The target is the divalent-cation tolerance protein CutA from Actinomycetota.

Target sequence: MTDACVVLTTFENRDQARPVIDALISERLVACVQMMDIESSYTWQGVVEHEPEVLVLIKTTTVVYPMLEKRLAELHPYDVPEILQIPVASGSRAYLAWMAENTR

Starting nanobody, numbered sequentially along the chain: QVQLVESGGGSVQAGGSLRLSCAASGVTFGIFYMGWFRQAPGKQREFVAAINWNDGSTYYADSVKGRFTITRDNAKNTMYLQMDSLKPEDTAVYYCNAFISDEDGPYHAYWGQGTQVTVSS

Backbone model:
Amino acid sequence: MTDACVVLTTFENRDQARPVIDALISERLVACVQMMDIESSYTWQGVVEHEPEVLVLIKTTTVVYPMLEKRLAELHPYDVPEILQIPVASGSRAYLAWMAENTR
Amino acid sequence: QVQLVESGGGSVQAGGSLRLSCAASGVTFGIFYMGWFRQAPGKQREFVAAINWNDGSTYYADSVKGRFTITRDNAKNTMYLQMDSLKPEDTAVYYCNAFISDEDGPYHAYWGQGTQVTVSS
Repeated sequence: MTDACVVLTTFENRDQARPVIDALISERLVACVQMMDIESSYTWQGVVEHEPEVLVLIKTTTVVYPMLEKRLAELHPYDVPEILQIPVASGSRAYLAWMAENTR
Repeated sequence: QVQLVESGGGSVQAGGSLRLSCAASGVTFGIFYMGWFRQAPGKQREFVAAINWNDGSTYYADSVKGRFTITRDNAKNTMYLQMDSLKPEDTAVYYCNAFISDEDGPYHAYWGQGTQVTVSS
């Protein structure tokens, strides 16, 4: 198990995500962020909905994660945003070192 | 204490225009972003537009591009949303949102109380 994790969250689109992502980067809570267009399916008020969203993959460290979770929840425009931590079991030494250097 | 106050909401017929304002008061360090969200009855709140306070870059939801224009007045800590070619689908409560630093630490998210926009067909 490494000191790294990937954190999942979603936004309506890239432009909605921008202010939140910029804030988290400015606080050095994020080494990098990757985004991909997705379709989310879920039940809302008894109705199944299918909505385009953006999945955001945040590369950070396990030490930083508690603060990242708090700040992401505070800044995120959704009432109940997706915030899921996935521990990184292993990774290349150089990339893991780079992640550590670029977070608090 | 930071407060965001929206104004300019109201009722208009489809094809009409409205201009929303949001004034930020109590700002001691700086504004990072300001933006607009909206919520129609029974729906989740959705992004409308945002402006980066430092460089003036603007961002829009696809559903409003070409019809809505966000601007800022840095001297008054106020942003505006010019809404043209309004459609009944634009009917919602519009919320001002801002990322503002209250010290030289992190930005915090602030929300206004909302202003109703109603577009009748």

All structures and binding effects described here are computed predictions, not measurements.

## Round 1: F99K/P106Y

In the binder's CDR3 loop, F99 rests against target P19, V20 and L75, and P106 against target R71. How does F99K/P106Y affect affinity?

Result: Predicted affinity decreases.

The variant has no reliable modelled pose. Placing a charged lysine among nonpolar side chains is a likely cost, though P106Y may contribute.

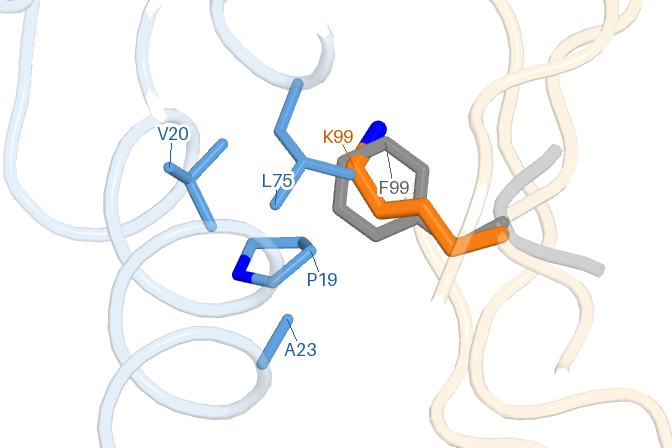
F99K beside target P19, V20, A23 and L75, with the old side chain gray, the new one orange and the target blue. These views use one predicted model apiece and draw its polar contacts as dashes; the text follows the consensus of the predictions, so the two can differ.

## Round 2: F32Y/Y59W/F99L

Binder F32, in CDR1, touches target D22 and A23. Binder Y59, in CDR2, touches target D15 and R18, while binder F99 covers target P19, V20 and L75. Can F32Y/Y59W/F99L out-bind the best design so far?

Result: No, it is predicted to fall short.

No convincing binding arrangement emerges. Each replacement is chemically conservative, so altered shape may be the problem, but their effects cannot be separated.

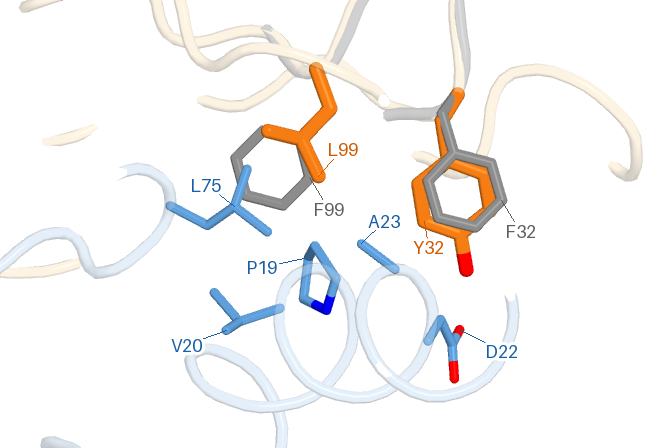
F32Y and F99L, overlaid on the earlier pose, with target P19, V20, D22, A23 and L75.

## Round 3: F32L/Y107D

Binder F32 lies against target D22 and A23, and Y107, in CDR3, makes a backbone hydrogen bond to target R71. What is the verdict on F32L/Y107D?

Result: Detrimental to predicted binding.

The binder's placement becomes uncertain. Losing two aromatic rings may remove useful packing or change how the loops sit.

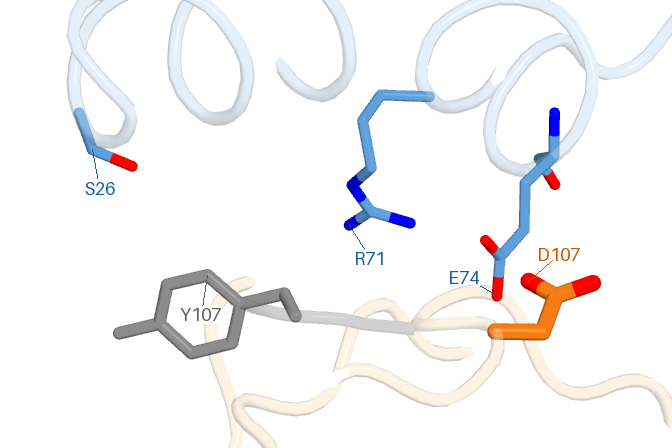
Y107D, overlaid on the earlier pose, with target S26, R71 and E74.

## Round 4: H108Q

Binder H108, in CDR3, only grazes target R71 and L75. Would H108Q count as an affinity-maturing change?

Result: No, predicted affinity stays about flat.

The glutamine brushes the same residues plus target E74. Exchanging one lightly engaged polar side chain for another probably changes little, and H108 stays.

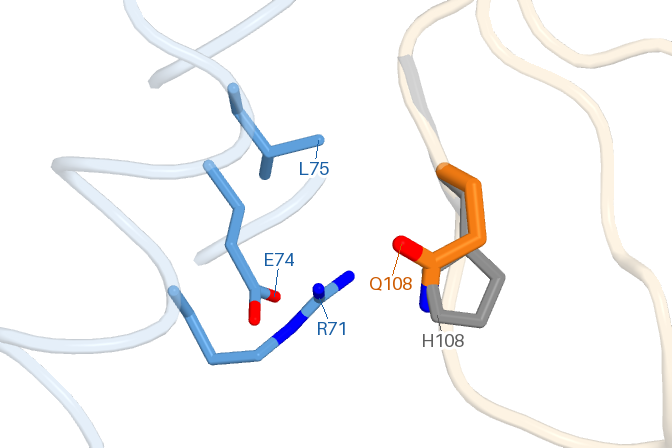
H108Q beside target R71, E74 and L75.

## Round 5: Y33H

Binder Y33, in CDR1, sits against target P19 and D22 and hydrogen-bonds to that aspartate. Is binding gained or reduced with Y33H?

Result: Reduced, according to the prediction.

This replacement alone leaves the binder without a dependable pose. Histidine is shorter than tyrosine and probably cannot both cover the proline and reach the carboxylate.

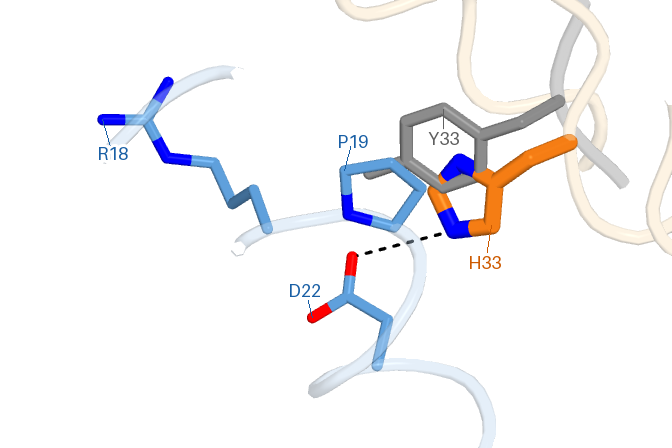
Y33H beside target R18, P19 and D22.

## Round 6: F32W/P106N/Y107H

Binder F32 contacts target D22 and A23. Binder P106 and Y107 meet target R71, through packing and a backbone hydrogen bond respectively. Hypothetically, would F32W/P106N/Y107H leave this nanobody worse at binding CutA, or better?

Result: Worse, as modelled.

No clear pose is found. Tryptophan may crowd the target helix, or the other replacements may reshape CDR3.

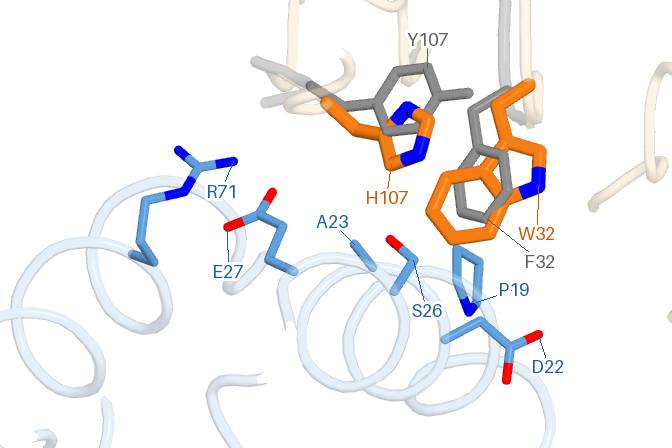
Y107H and F32W with target P19, D22, A23, S26, E27 and R71.

## Round 7: Y59Q

Binder Y59 leans on D15 and R18 in a target helix. What does Y59Q do to affinity?

Result: Computed affinity decreases.

The binder no longer has a well-defined placement. Although both target residues are charged, a flexible polar side chain seems a poor substitute for tyrosine's broad, flat surface.

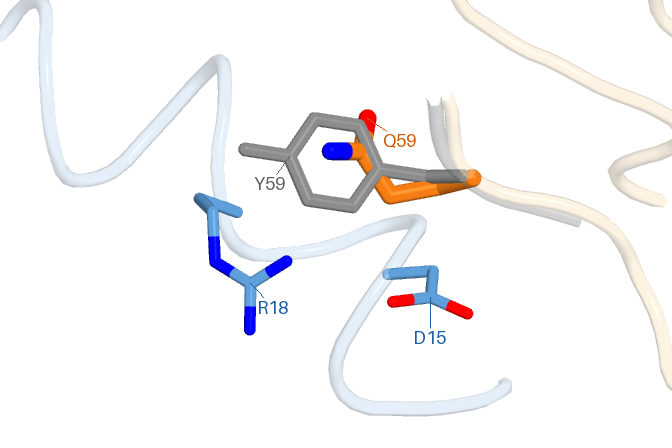
Y59Q beside target D15 and R18.

## Round 8: F32Y/Y59T/F99I

On the binder, F32 meets target D22 and A23, Y59 meets target D15 and R18, and F99 meets target P19, V20 and L75. Can F32Y/Y59T/F99I out-bind the best design so far?

Result: No, its predicted binding falls short.

The pose is too uncertain to read contacts from. Losing the ring at binder position 59 is a plausible cause, given round 7, but no replacement is isolated here.

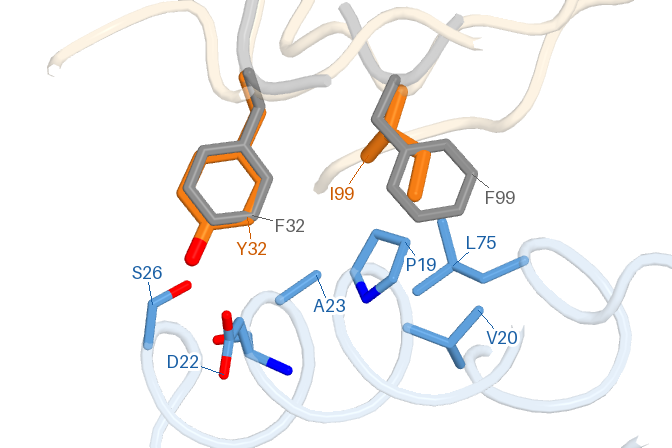
F99I and F32Y with target P19, V20, D22, A23, S26 and L75.

## Round 9: F99V/Y107N

Binder F99 covers target P19, V20 and L75, while binder Y107 has its backbone hydrogen bond to target R71. What is the verdict on F99V/Y107N?

Result: Predicted to be detrimental.

No trustworthy complex emerges. Shrinking both side chains, and making one an amide, may leave CDR3 with too little nonpolar surface.

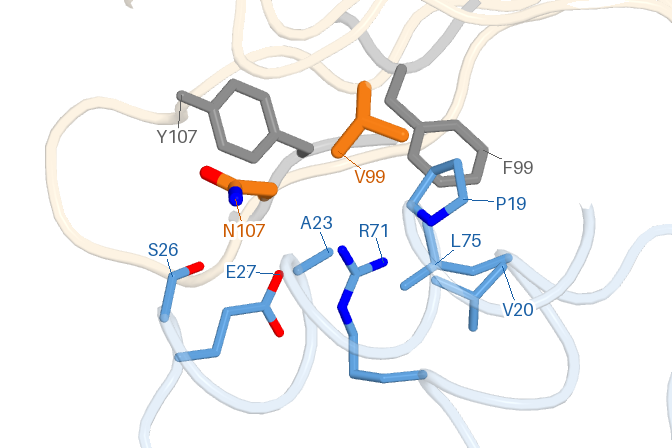
Y107N and F99V with target P19, V20, A23, S26, E27, R71 and L75.

## Round 10: F32V/Y59Q/A109E

Binder F32 and Y59 lie along the helix carrying target D15, R18, D22 and A23. Binder A109, in CDR3, touches target L75. Would F32V/Y59Q/A109E mature affinity?

Result: No, it erodes predicted affinity.

The binding geometry is unresolved. Y59Q is already predicted to be unfavorable alone, and a glutamate beside the target's leucine may add a penalty for burying charge.

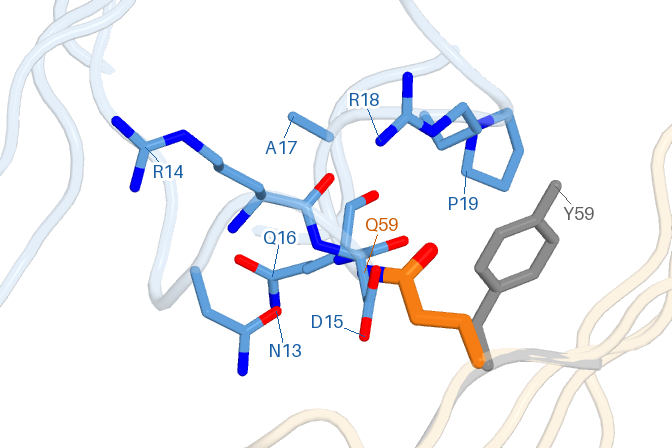
Y59Q, overlaid on the earlier pose, with target N13 through P19.

## Round 11: F99I/Y107F

Binder F99 sits on target P19, V20 and L75, and binder Y107 makes a backbone hydrogen bond to target R71. Is binding gained or reduced with F99I/Y107F?

Result: Gained, in the prediction. Both replacements carry forward.

Binder I99 packs against only target P19. Binder F107, however, settles against target A23, S26 and E27, and its backbone hydrogen bond switches to E27. Removing the hydroxyl may let the ring lie along this helix, while the smaller isoleucine may let the loop shift. The gain belongs to the pair, since neither is tested alone.

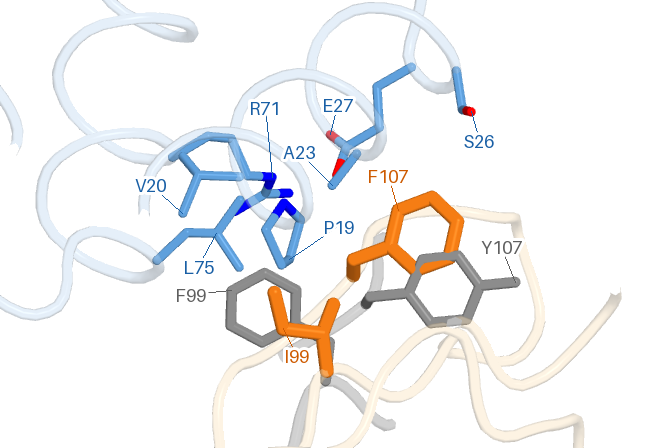
Y107F and F99I with target P19, V20, A23, S26, E27, R71 and L75.

## Round 12: P106D

In the best design so far, binder P106 only skims target E27 and R71. With P106D, would the nanobody be worse at binding its target, or better?

Result: Better, as modelled. D106 is kept.

The aspartate packs against target E27 and R71 and forms salt bridges with target R71 and R104. Attraction to the arginines apparently outweighs repulsion from the nearby E27. Removing proline may also free the backbone.

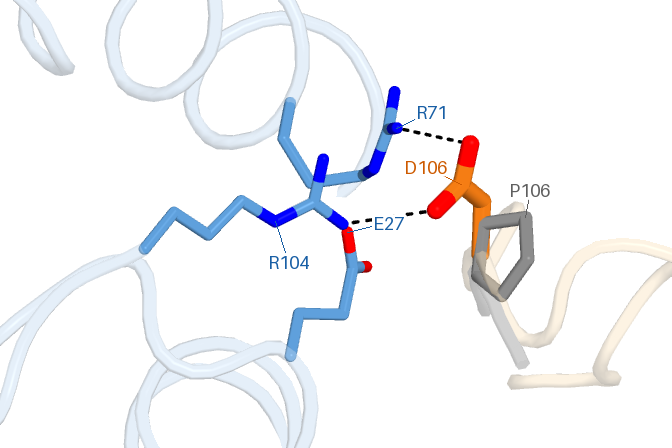
P106D beside target E27, R71 and R104.

## Round 13: Y59H/G105L/F107P

Binder Y59 touches target D15 and R18, and G105, in CDR3, grazes target E27. Binder F107 now contacts target A23, S26, E27 and L75, keeping its backbone hydrogen bond to E27. How does Y59H/G105L/F107P affect affinity?

Result: Predicted affinity decreases sharply.

No credible pose remains. Proline is a natural suspect because it removes the aromatic ring, restricts the backbone and lacks an amide hydrogen to donate. The other replacements may also hurt.

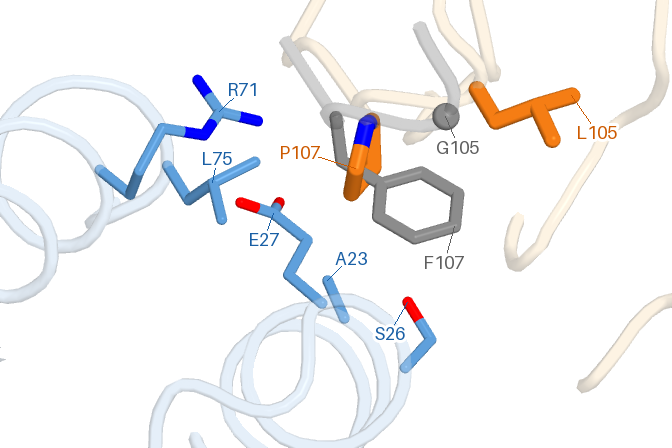
F107P and G105L with target A23, S26, E27, R71 and L75.

## Round 14: D106Y

Binder D106 forms salt bridges with target R71 and R104 but lies against the similarly charged target E27. Can D106Y out-bind the best design so far?

Result: No, it is expected to fall short.

Tyrosine keeps the packing against target E27 and R71 and hydrogen-bonds to target R104, but both salt bridges disappear. This suggests that the negative charge gains more than it costs here.

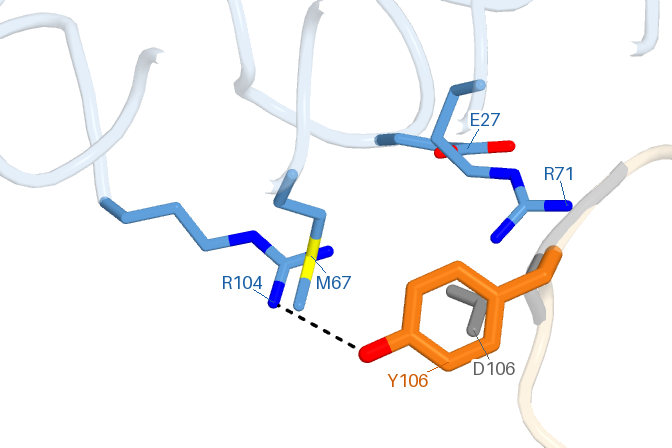
D106Y beside target E27, M67, R71 and R104.

## Round 15: G30S/A50T/G105R

Binder G30, in CDR1, has no lasting target contact. Binder A50, in CDR2, lightly touches target P19, and binder G105 brushes target E27. What is the verdict on G30S/A50T/G105R?

Result: Beneficial for predicted binding. All three carry forward.

On the binder, T50 now packs against target P19, while S30 still lacks a steady contact and R105 only grazes target E27. Elsewhere, binder I99 gains packing with target V20, and binder D106 loses its packing with target E27. Threonine filling a small gap is a plausible explanation, but its contribution is not isolated.

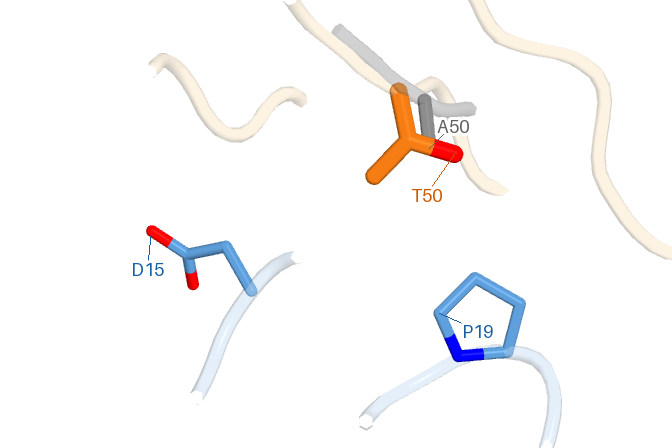
A50T beside target D15 and P19.

## Round 16: F32V/A109F

Binder F32 rests on target D22 and A23, and binder A109 on target L75. Would F32V/A109F be an affinity-maturing change?

Result: No, it severely erodes predicted affinity.

The binder cannot be placed reliably. Valine may leave a gap, phenylalanine may be too large for alanine's space, or both.

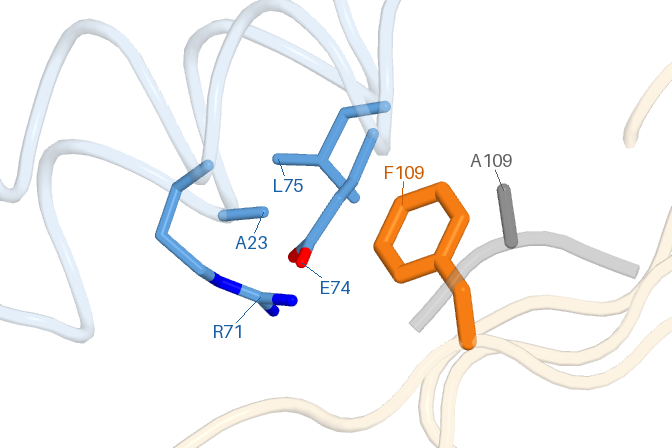
A109F beside target A23, R71, E74 and L75.

## Round 17: I99D

Binder I99 nestles against target P19 and V20. Is binding gained or reduced with I99D?

Result: Greatly reduced, in the prediction.

The variant has no settled pose. Aspartate would have to shed water to sit against nonpolar residues that cannot balance its charge, which probably explains the loss.

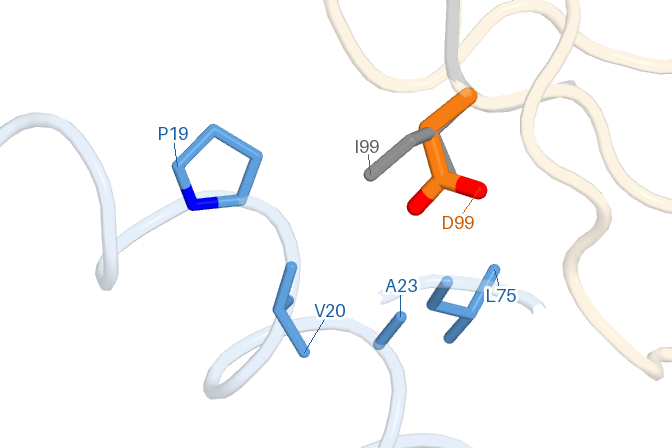
I99D, overlaid on the earlier pose, with target P19, V20, A23 and L75.

## What CutA wants from a binder

The best design overall carries G30S/A50T/F99I/G105R/P106D/Y107F. Its interface is modelled with confidence, and its predicted binding is far better than the starting nanobody's.

Final sequence: QVQLVESGGGSVQAGGSLRLSCAASGVTFSIFYMGWFRQAPGKQREFVATINWNDGSTYYADSVKGRFTITRDNAKNTMYLQMDSLKPEDTAVYYCNAIISDEDRDFHAYWGQGTQVTVSS

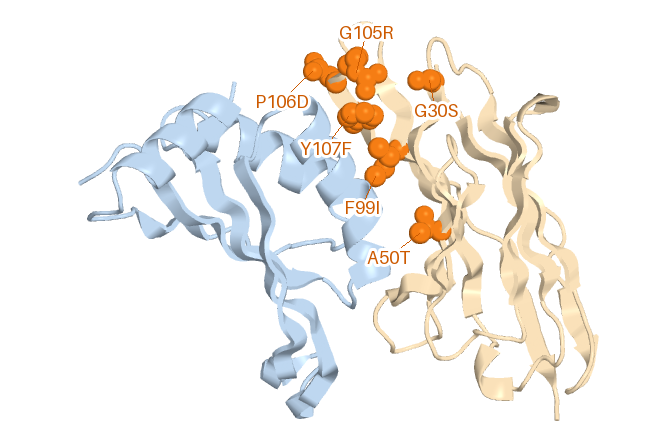
The final complex, with the target pale blue, the binder pale orange and the side chains that differ from the start as orange spheres.

The predictions favor aromatic and nonpolar packing along the target's helical stretch from D15 to E27. Binder Y33 covers target R18, P19 and D22 and hydrogen-bonds to D22, while binder Y59 covers target D15 and R18. The single replacement tried at each tyrosine lowers predicted binding. Binder F32 also looks worth keeping, though it is only ever replaced alongside other residues.

Around target P19 and V20, the favored design uses a hydrophobic isoleucine at binder position 99 and a compact threonine at 50. Farther along, binder F107 lays its ring against target A23, S26, E27 and L75. All three arrive in combinations, so their individual value is inferred. Charge is favored where it has a partner: binder D106 improves predicted binding on its own and retains its salt bridge to target R71 in the final model.

Unchanged binder residues complete the interface. A109 touches target L75, and H108 now hydrogen-bonds to target E74. Framework residues F37, Q44, F47 and W111 between them meet target E12, D15, Q16, W44 and P77, although no round tests their importance.

Above all, the predictions argue against a charge at binder position 99, smaller polar substitutes for Y33 and Y59, and giving up the aspartate at 106. More tentatively, they disfavor proline or small polar residues at 107, and bulk or charge at 109.